# Mutating a minibinder against GroES

The target is the bacterial co-chaperonin GroES.

Target sequence: MNIKPLGNRVLIQLAKEDEVTKSGIVLPSNVDKEKKTEGKIIAVGPGKVSDTGTPIAMEVSVGDNVLVKSWGGDDVTMNGEEYKIFDAEDILAIIE

Starting binder sequence: SNNGNASGASARSRRMRLRRYRRALKRTRKLKAEPIKEGKYDQAAEVQEIIQIILKYYKAVKQ

This is the structural model for those sequences.
Amino acid sequence: MNIKPLGNRVLIQLAKEDEVTKSGIVLPSNVDKEKKTEGKIIAVGPGKVSDTGTPIAMEVSVGDNVLVKSWGGDDVTMNGEEYKIFDAEDILAIIE
Amino acid sequence: SNNGNASGASARSRRMRLRRYRRALKRTRKLKAEPIKEGKYDQAAEVQEIIQIILKYYKAVKQ
Repeated sequence: MNIKPLGNRVLIQLAKEDEVTKSGIVLPSNVDKEKKTEGKIIAVGPGKVSDTGTPIAMEVSVGDNVLVKSWGGDDVTMNGEEYKIFDAEDILAIIE
Repeated sequence: SNNGNASGASARSRRMRLRRYRRALKRTRKLKAEPIKEGKYDQAAEVQEIIQIILKYYKAVKQ
């Protein structure tokens, strides 16, 4: 199953801290908390059309690393893995 | 002057990234007000962390 975002939406996979908890050892505080604000763009919607009919270009591309609010977006599961769908305008920054 | 296509493209790309970071900082700083107004101080602290991450990348590109 593959999710294809519609409109100006994007599919994002947020970073995990699985490697820091493999041995069950508690690491420093930044490592104990998942990186819920950093993620990678997995899929990008076709974009919106403005009220005047002009296409609005998507500012992000697949593979971009981005920052988002952790309480934003909608949770989705794809192939047993968790992702989020965000409106592109809710992406705060592309980290390059 | 026309300073070679590859060289000119890299300089424009760097300037575009810097402009994007400045824009992202302006927007993100404004976003702190909503969680604070609602008493959601953990969310405001997270927005502040995001600001610091953006600043880190901005400074690295600027230098």

All structures and binding outcomes here come from a predictive model, and none has been measured.

## T28N

What happens when T28, in the binder's first helix, becomes asparagine?

Prediction: The candidate scores below the starting design, which remains the best design so far. T28 only grazes target L92, whereas the asparagine hydrogen-bonds to that residue's backbone, and binder L31 gains contact with target K69 and L92. These apparent gains leave the decline unexplained.

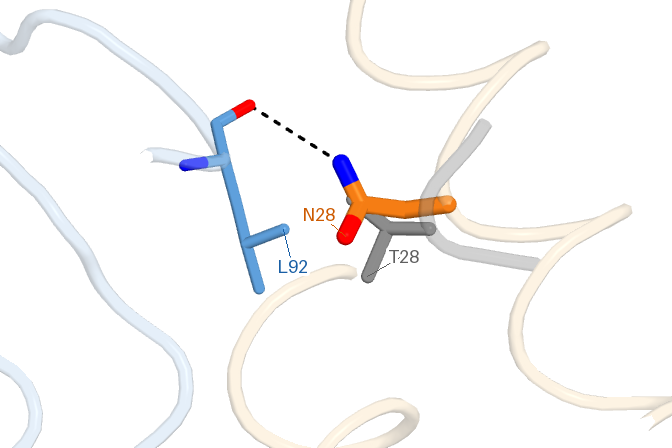
T28N beside target L92, with the old side chain gray, the new one orange and target residues blue, as in all close-ups. Only one of the repeated predictions is pictured each time, with dashes for its possible hydrogen bonds; a bond that most other predictions lack is treated as absent in the text.

## Y21L+Y57F

How does the binder fare with leucine and phenylalanine replacing a tyrosine in each helix?

Prediction: Predicted affinity decreases, and the pair is dropped. Y21 hydrogen-bonds to the backbone of target E96, but leucine cannot and merely brushes target I94. F57 still rests on target I95. Binder R20 loses its salt bridge to E96, and binder I54 its packing on target L67. Neither mutation can be blamed separately.

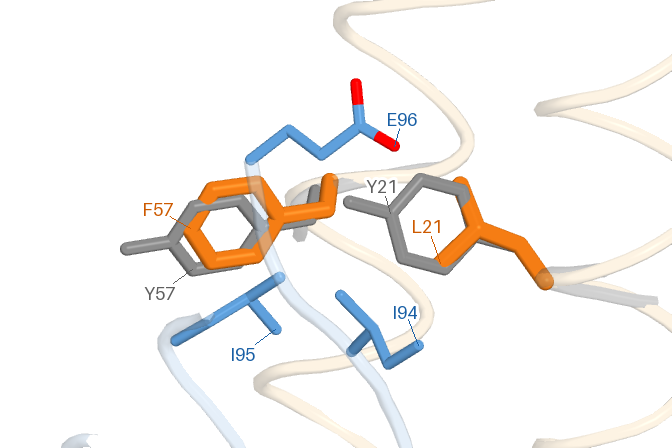
Y21L+Y57F with target I94, I95 and E96.

## Y21F

What if binder position 21 keeps its ring but loses its hydroxyl?

Prediction: The mutation is predicted to be deleterious and is not kept. Like leucine, phenylalanine loses the bond to target E96 and only skims I94. A new salt bridge between binder R23 and target E59 does not make up the difference, suggesting that the hydroxyl is a useful anchor.

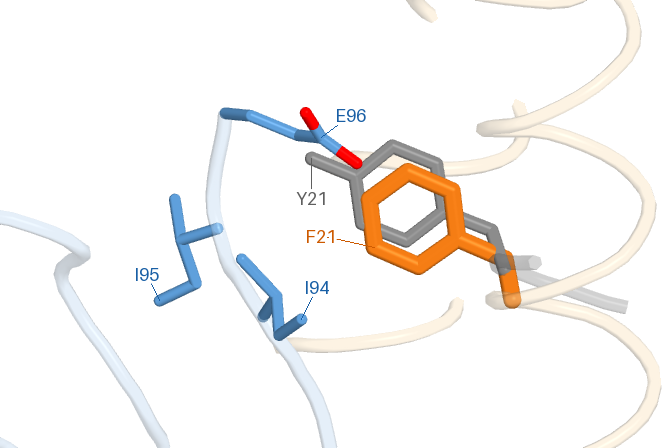
Y21F with target I94, I95 and E96.

## A24L+I54V

What follows from enlarging A24 in the binder's first helix while shrinking I54 in its second?

Prediction: The candidate scores far below the starting design and is discarded, with no reliable bound pose. Originally both residues lie against target A93, and I54 also meets L67. Leucine may crowd this strand surface, or valine may leave a gap; the pair cannot tell us which.

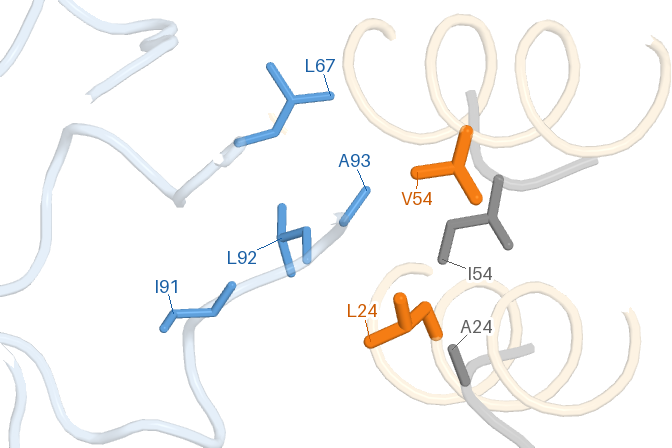
A24L+I54V with target L67, I91, L92 and A93.

## I53T

How does threonine compare with isoleucine at position 53 of the binder's second helix?

Prediction: Predicted affinity decreases, so I53 stays. Both side chains touch target L67, but threonine is smaller and carries a hydroxyl. It probably covers the hydrophobic leucine less well, even though the contact survives.

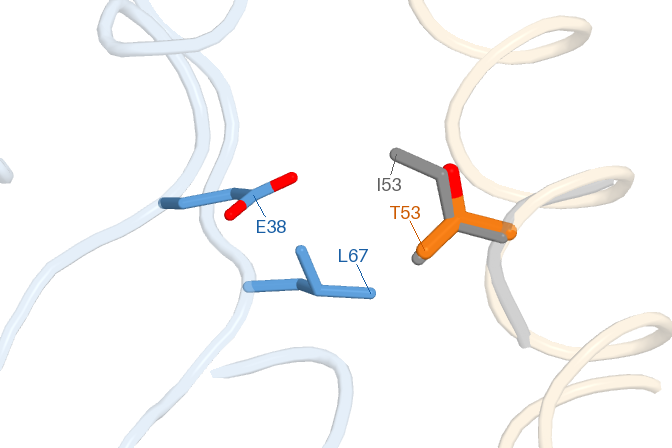
I53T with target E38 and L67.

## Q43E+E46V

What is the effect of adding a negative charge at binder position 43 and removing one at 46?

Prediction: This pair is predicted to be severely damaging and is rejected. Q43 lies on target W71, while E46 touches T37, S70 and W71 and hydrogen-bonds to S70, including its backbone. The candidate cannot be docked with confidence. Valine's inability to make those bonds is a plausible cause, though Q43E may contribute.

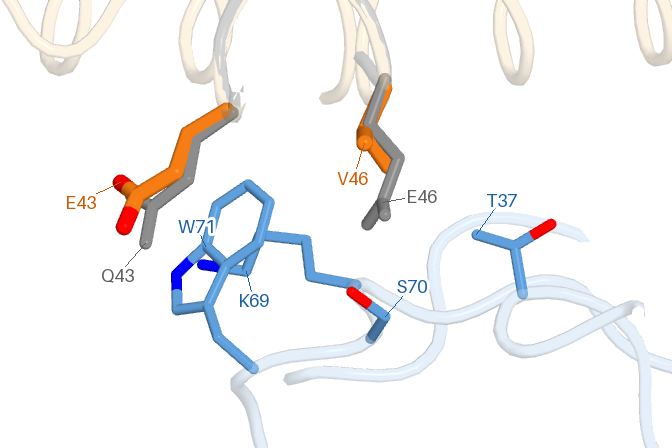
Q43E+E46V laid onto the earlier design's pose, with target T37, K69, S70 and W71.

## G4A+A6M

What do larger side chains do near the binder's N-terminus?

Prediction: The mutations are predicted to be neutral and are not carried forward. Neither loop position 4 nor helical position 6 holds a steady contact with GroES, before or after. Binder Y21 picks up packing on target I95, with no evident benefit.

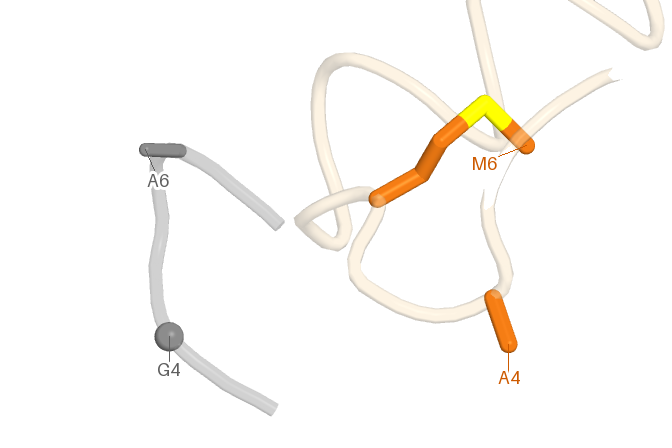
G4A+A6M with the old binder laid onto the new pose and no target residue near enough to draw.

## E46L+I53V

How do leucine at 46 and valine at 53 affect the binder's second helix?

Prediction: Predicted affinity decreases sharply, and the starting design stands. No dependable pose emerges. Leucine cannot reproduce the hydrogen bonds from E46 to target S70, and valine offers less surface to target L67 than I53 does. Either or both could be responsible.

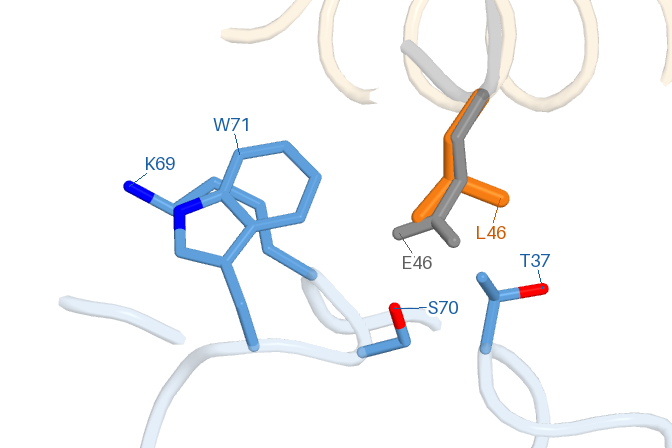
E46L laid onto the earlier design's pose, with target T37, K69, S70 and W71.

## P35L+Q43K

What happens with leucine at 35 in the binder's first helix and lysine at 43 in its second?

Prediction: The pair is predicted to be advantageous, making this the best design so far, and both mutations are carried forward. P35 has no lasting target contact, but L35 reaches W71 in a target loop, and K43 packs on that ring as Q43 did. Binder L31 gains target K69 and L92. Binder E46 gives up its packing on S70 and W71 and its bond to the S70 backbone, while keeping a hydrogen bond to that serine.

Leucine and the long lysine chain both suit an aromatic surface, so better coverage of W71 may explain the gain. Neither mutation is tested alone.

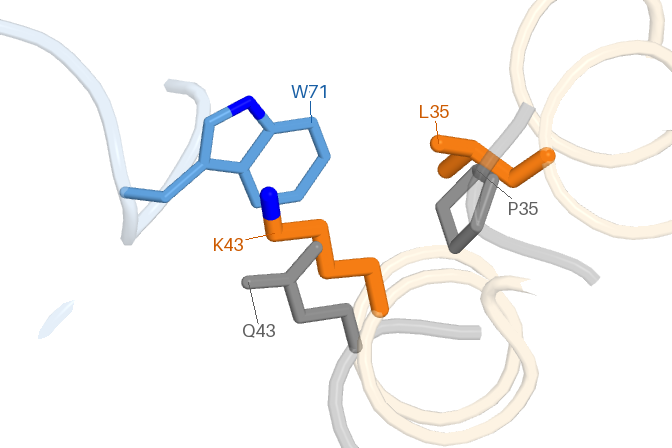
P35L+Q43K with target W71.

## Y21K

How does lysine perform in place of binder Y21, near the acidic end of the target?

Prediction: The candidate scores far below the best design so far and is set aside. Y21 bonds to the backbone of target E96; with lysine, the model finds no trustworthy pose. As with leucine and phenylalanine, losing the hydroxyl on its rigid ring seems costly, and positive charge is no substitute.

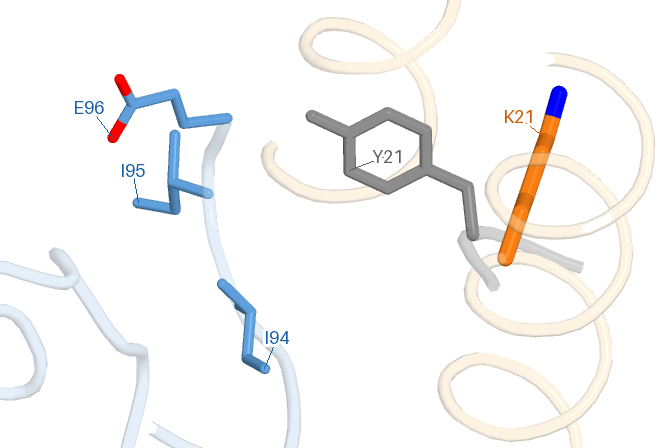
Y21K with target I94, I95 and E96.

## R17S

What does shortening R17, in the binder's first helix, to serine do?

Prediction: The mutation is predicted to be strongly deleterious, so R17 is retained. Arginine lies against target E96, whereas the serine candidate has no convincing placement. Arginine's reach and positive charge probably both suit this terminal glutamate.

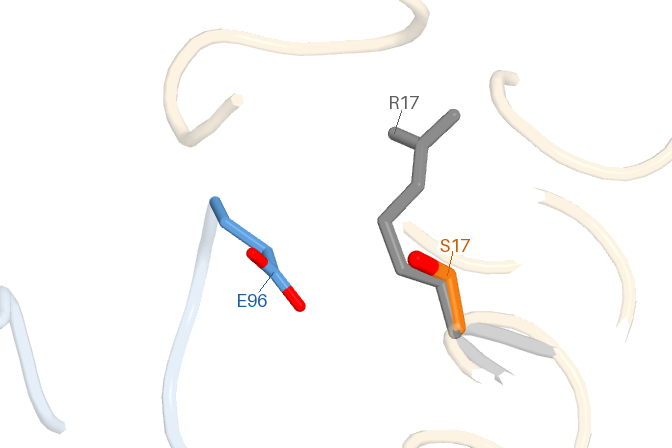
R17S laid onto the earlier design's pose, with target E96.

## E46D

What if the acidic side chain at binder position 46 is one carbon shorter?

Prediction: Predicted affinity increases, and E46D joins P35L+Q43K in the best design so far. Aspartate preserves the hydrogen bond to target S70 and also packs against it, while binder I53 gains contact with target E38. The shorter chain may hold its carboxylate more snugly against the loop.

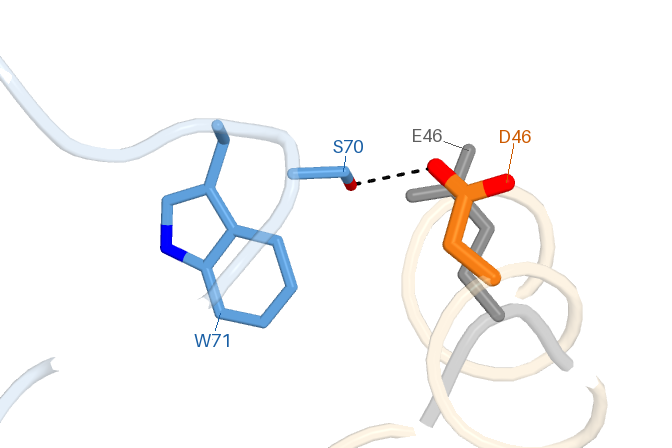
E46D with target S70 and W71.

## I50L

How does swapping isoleucine for its isomer play out at position 50 of the binder's second helix?

Prediction: The swap is predicted to be highly damaging and is not adopted. Leucine touches the same target residues, T37, L67 and L92, but binder D46 stops packing on S70 and binder I53 loses E38. Different branching may disturb how the helix sits, which suggests that shape matters here as well as hydrophobicity.

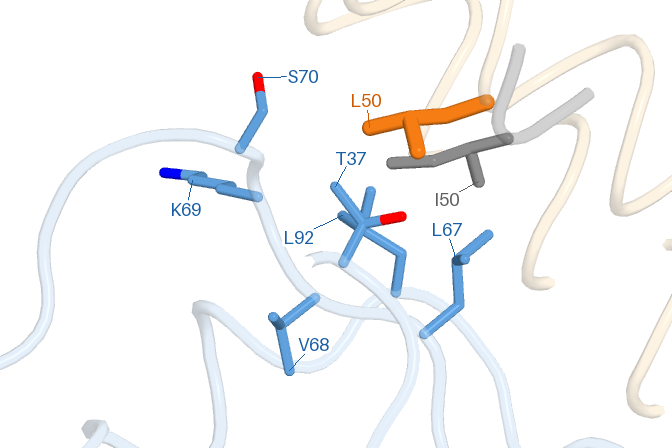
I50L with target T37, L67, V68, K69, S70 and L92.

## A24V

What happens when valine replaces binder A24, facing the target's final strand?

Prediction: Predicted affinity decreases steeply, so A24 remains. Both residues pack on target A93, and the contacts alone do not explain the fall. A space too tight for more than a methyl group would fit both this result and the earlier A24L+I54V candidate.

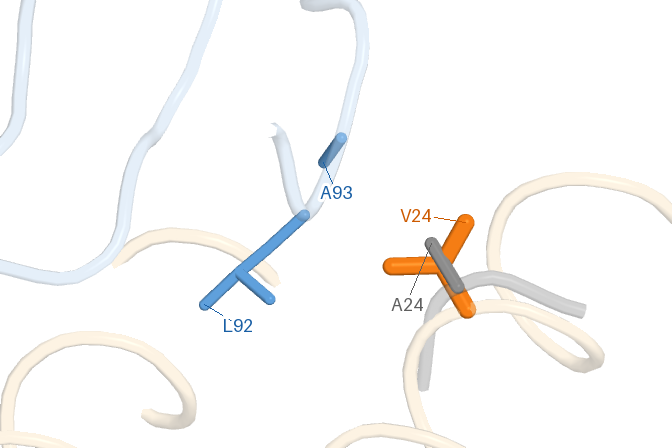
A24V with target L92 and A93.

## I54Q

What is the effect of a polar amide at binder position 54?

Prediction: This candidate scores well below the best design so far and is abandoned, lacking a credible pose. I54 covers target L67 and A93, whose nonpolar side chains offer glutamine no hydrogen-bond partner. Burying an amide there is probably costly.

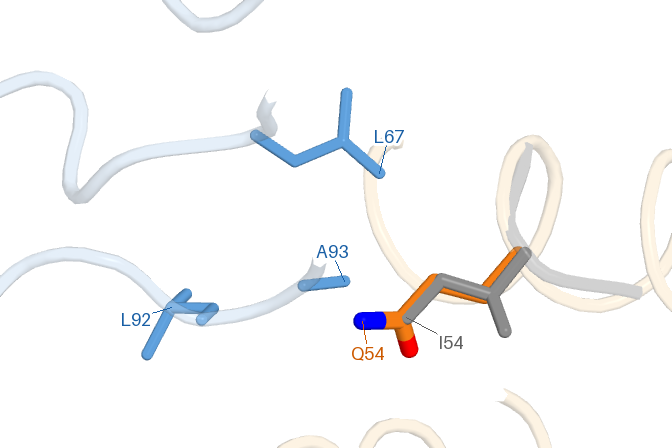
I54Q laid onto the earlier design's pose, with target L67, L92 and A93.

## Y57H

How does histidine compare with tyrosine at binder position 57?

Prediction: The mutation is predicted to be tolerated, but without a gain Y57 is kept. Tyrosine touches target I95 and E96, and histidine retains only I95. A ring against I95 may be all that this position needs.

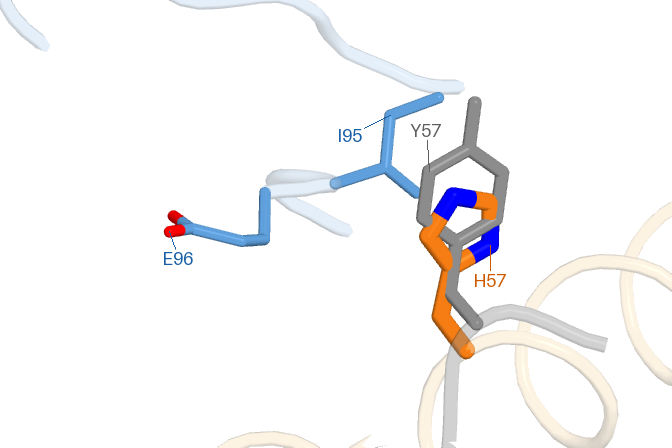
Y57H with target I95 and E96.

## E49S+V61T

What do two small hydroxyl-bearing residues do in the binder's second helix?

Prediction: Predicted affinity is essentially unchanged, and the pair is left out. Neither position engages GroES consistently, with the old side chains or the new, which probably explains the indifference.

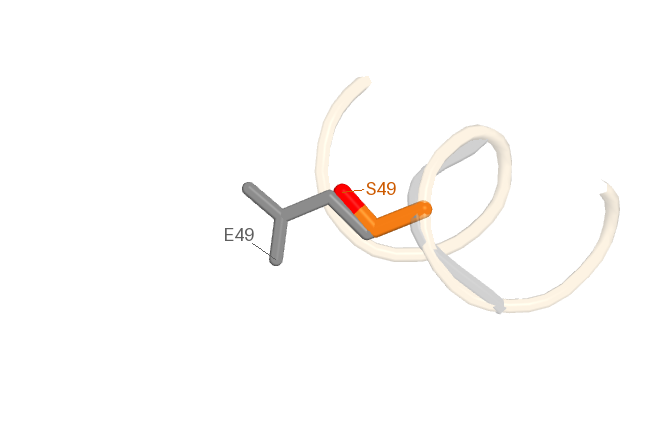
E49S, with no target residue near enough to draw.

## D46I+Y57D

What follows when binder position 46 turns hydrophobic and position 57 turns acidic?

Prediction: The combination is predicted to be very deleterious and is rejected, with its pose left uncertain. Isoleucine cannot replace the hydrogen bond from D46 to target S70. Aspartate at 57 removes the ring from target I95 and could repel E96. The two effects cannot be separated.

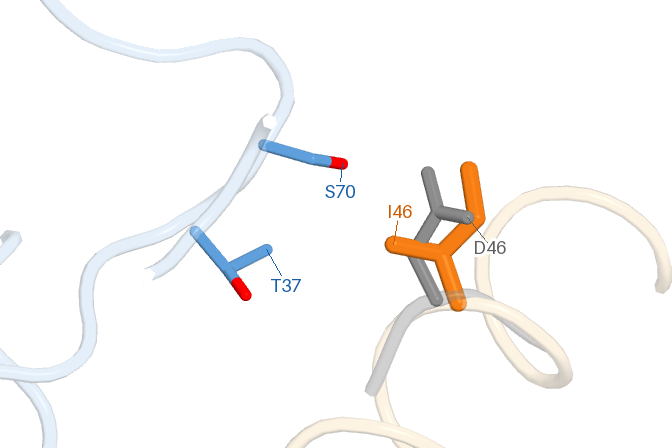
D46I laid onto the earlier design's pose, with target T37 and S70.

## D46N

What if binder position 46 keeps its size but loses its charge?

Prediction: Predicted affinity decreases greatly, and D46 stays. Asparagine still hydrogen-bonds to target S70 but no longer packs on it; the pose shifts, and binder I53 loses target E38. A hydrogen bond alone seems insufficient, pointing to a role for the carboxylate itself.

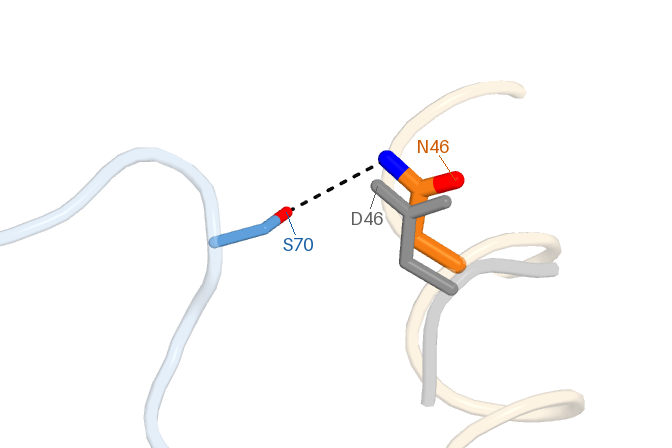
D46N with target S70.

## What GroES wants from a binder

The best design overall carries P35L+Q43K+E46D. It scores above the starting design, and its interface is predicted with confidence.

Final binder sequence: SNNGNASGASARSRRMRLRRYRRALKRTRKLKAELIKEGKYDKAADVQEIIQIILKYYKAVKQ

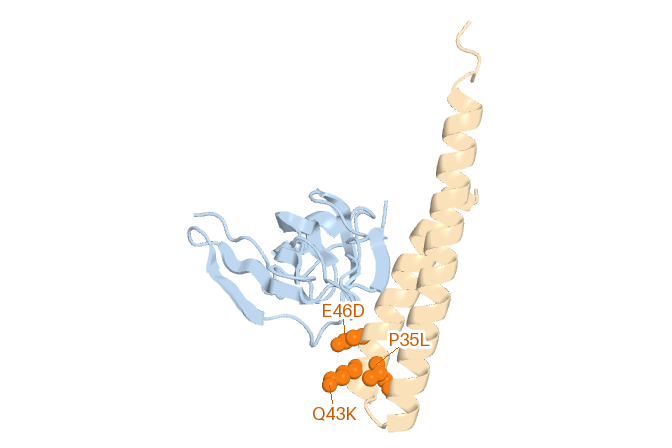
The final complex, with the target pale blue, the binder pale orange and side chains that differ from the start as orange spheres.

The predictions favor a closely fitted hydrophobic center on the target's strands. Binder I50 meets T37, L67 and L92, I53 meets E38 and L67, and I54 meets L67 and A93. Isoleucine is preferred at each position, with a small alanine at binder 24 facing A93. Binder L31 adds packing on target K69 and L92.

At the target's S70 and W71 loop, the predictions favor a short carboxylate, binder D46, against the serine, with binder L35, K43 and V47 around the tryptophan. At the target's C-terminus, they favor the long, basic R17 against E96, the Y21 hydroxyl bonded to its backbone, and a ring at binder 57 against I95.

The changes to avoid, by these predictions, are extra bulk at 24, altered branching at 50, polar side chains at 53 or 54, and loss of the arginine at 17, the tyrosine at 21 or the negative charge at 46.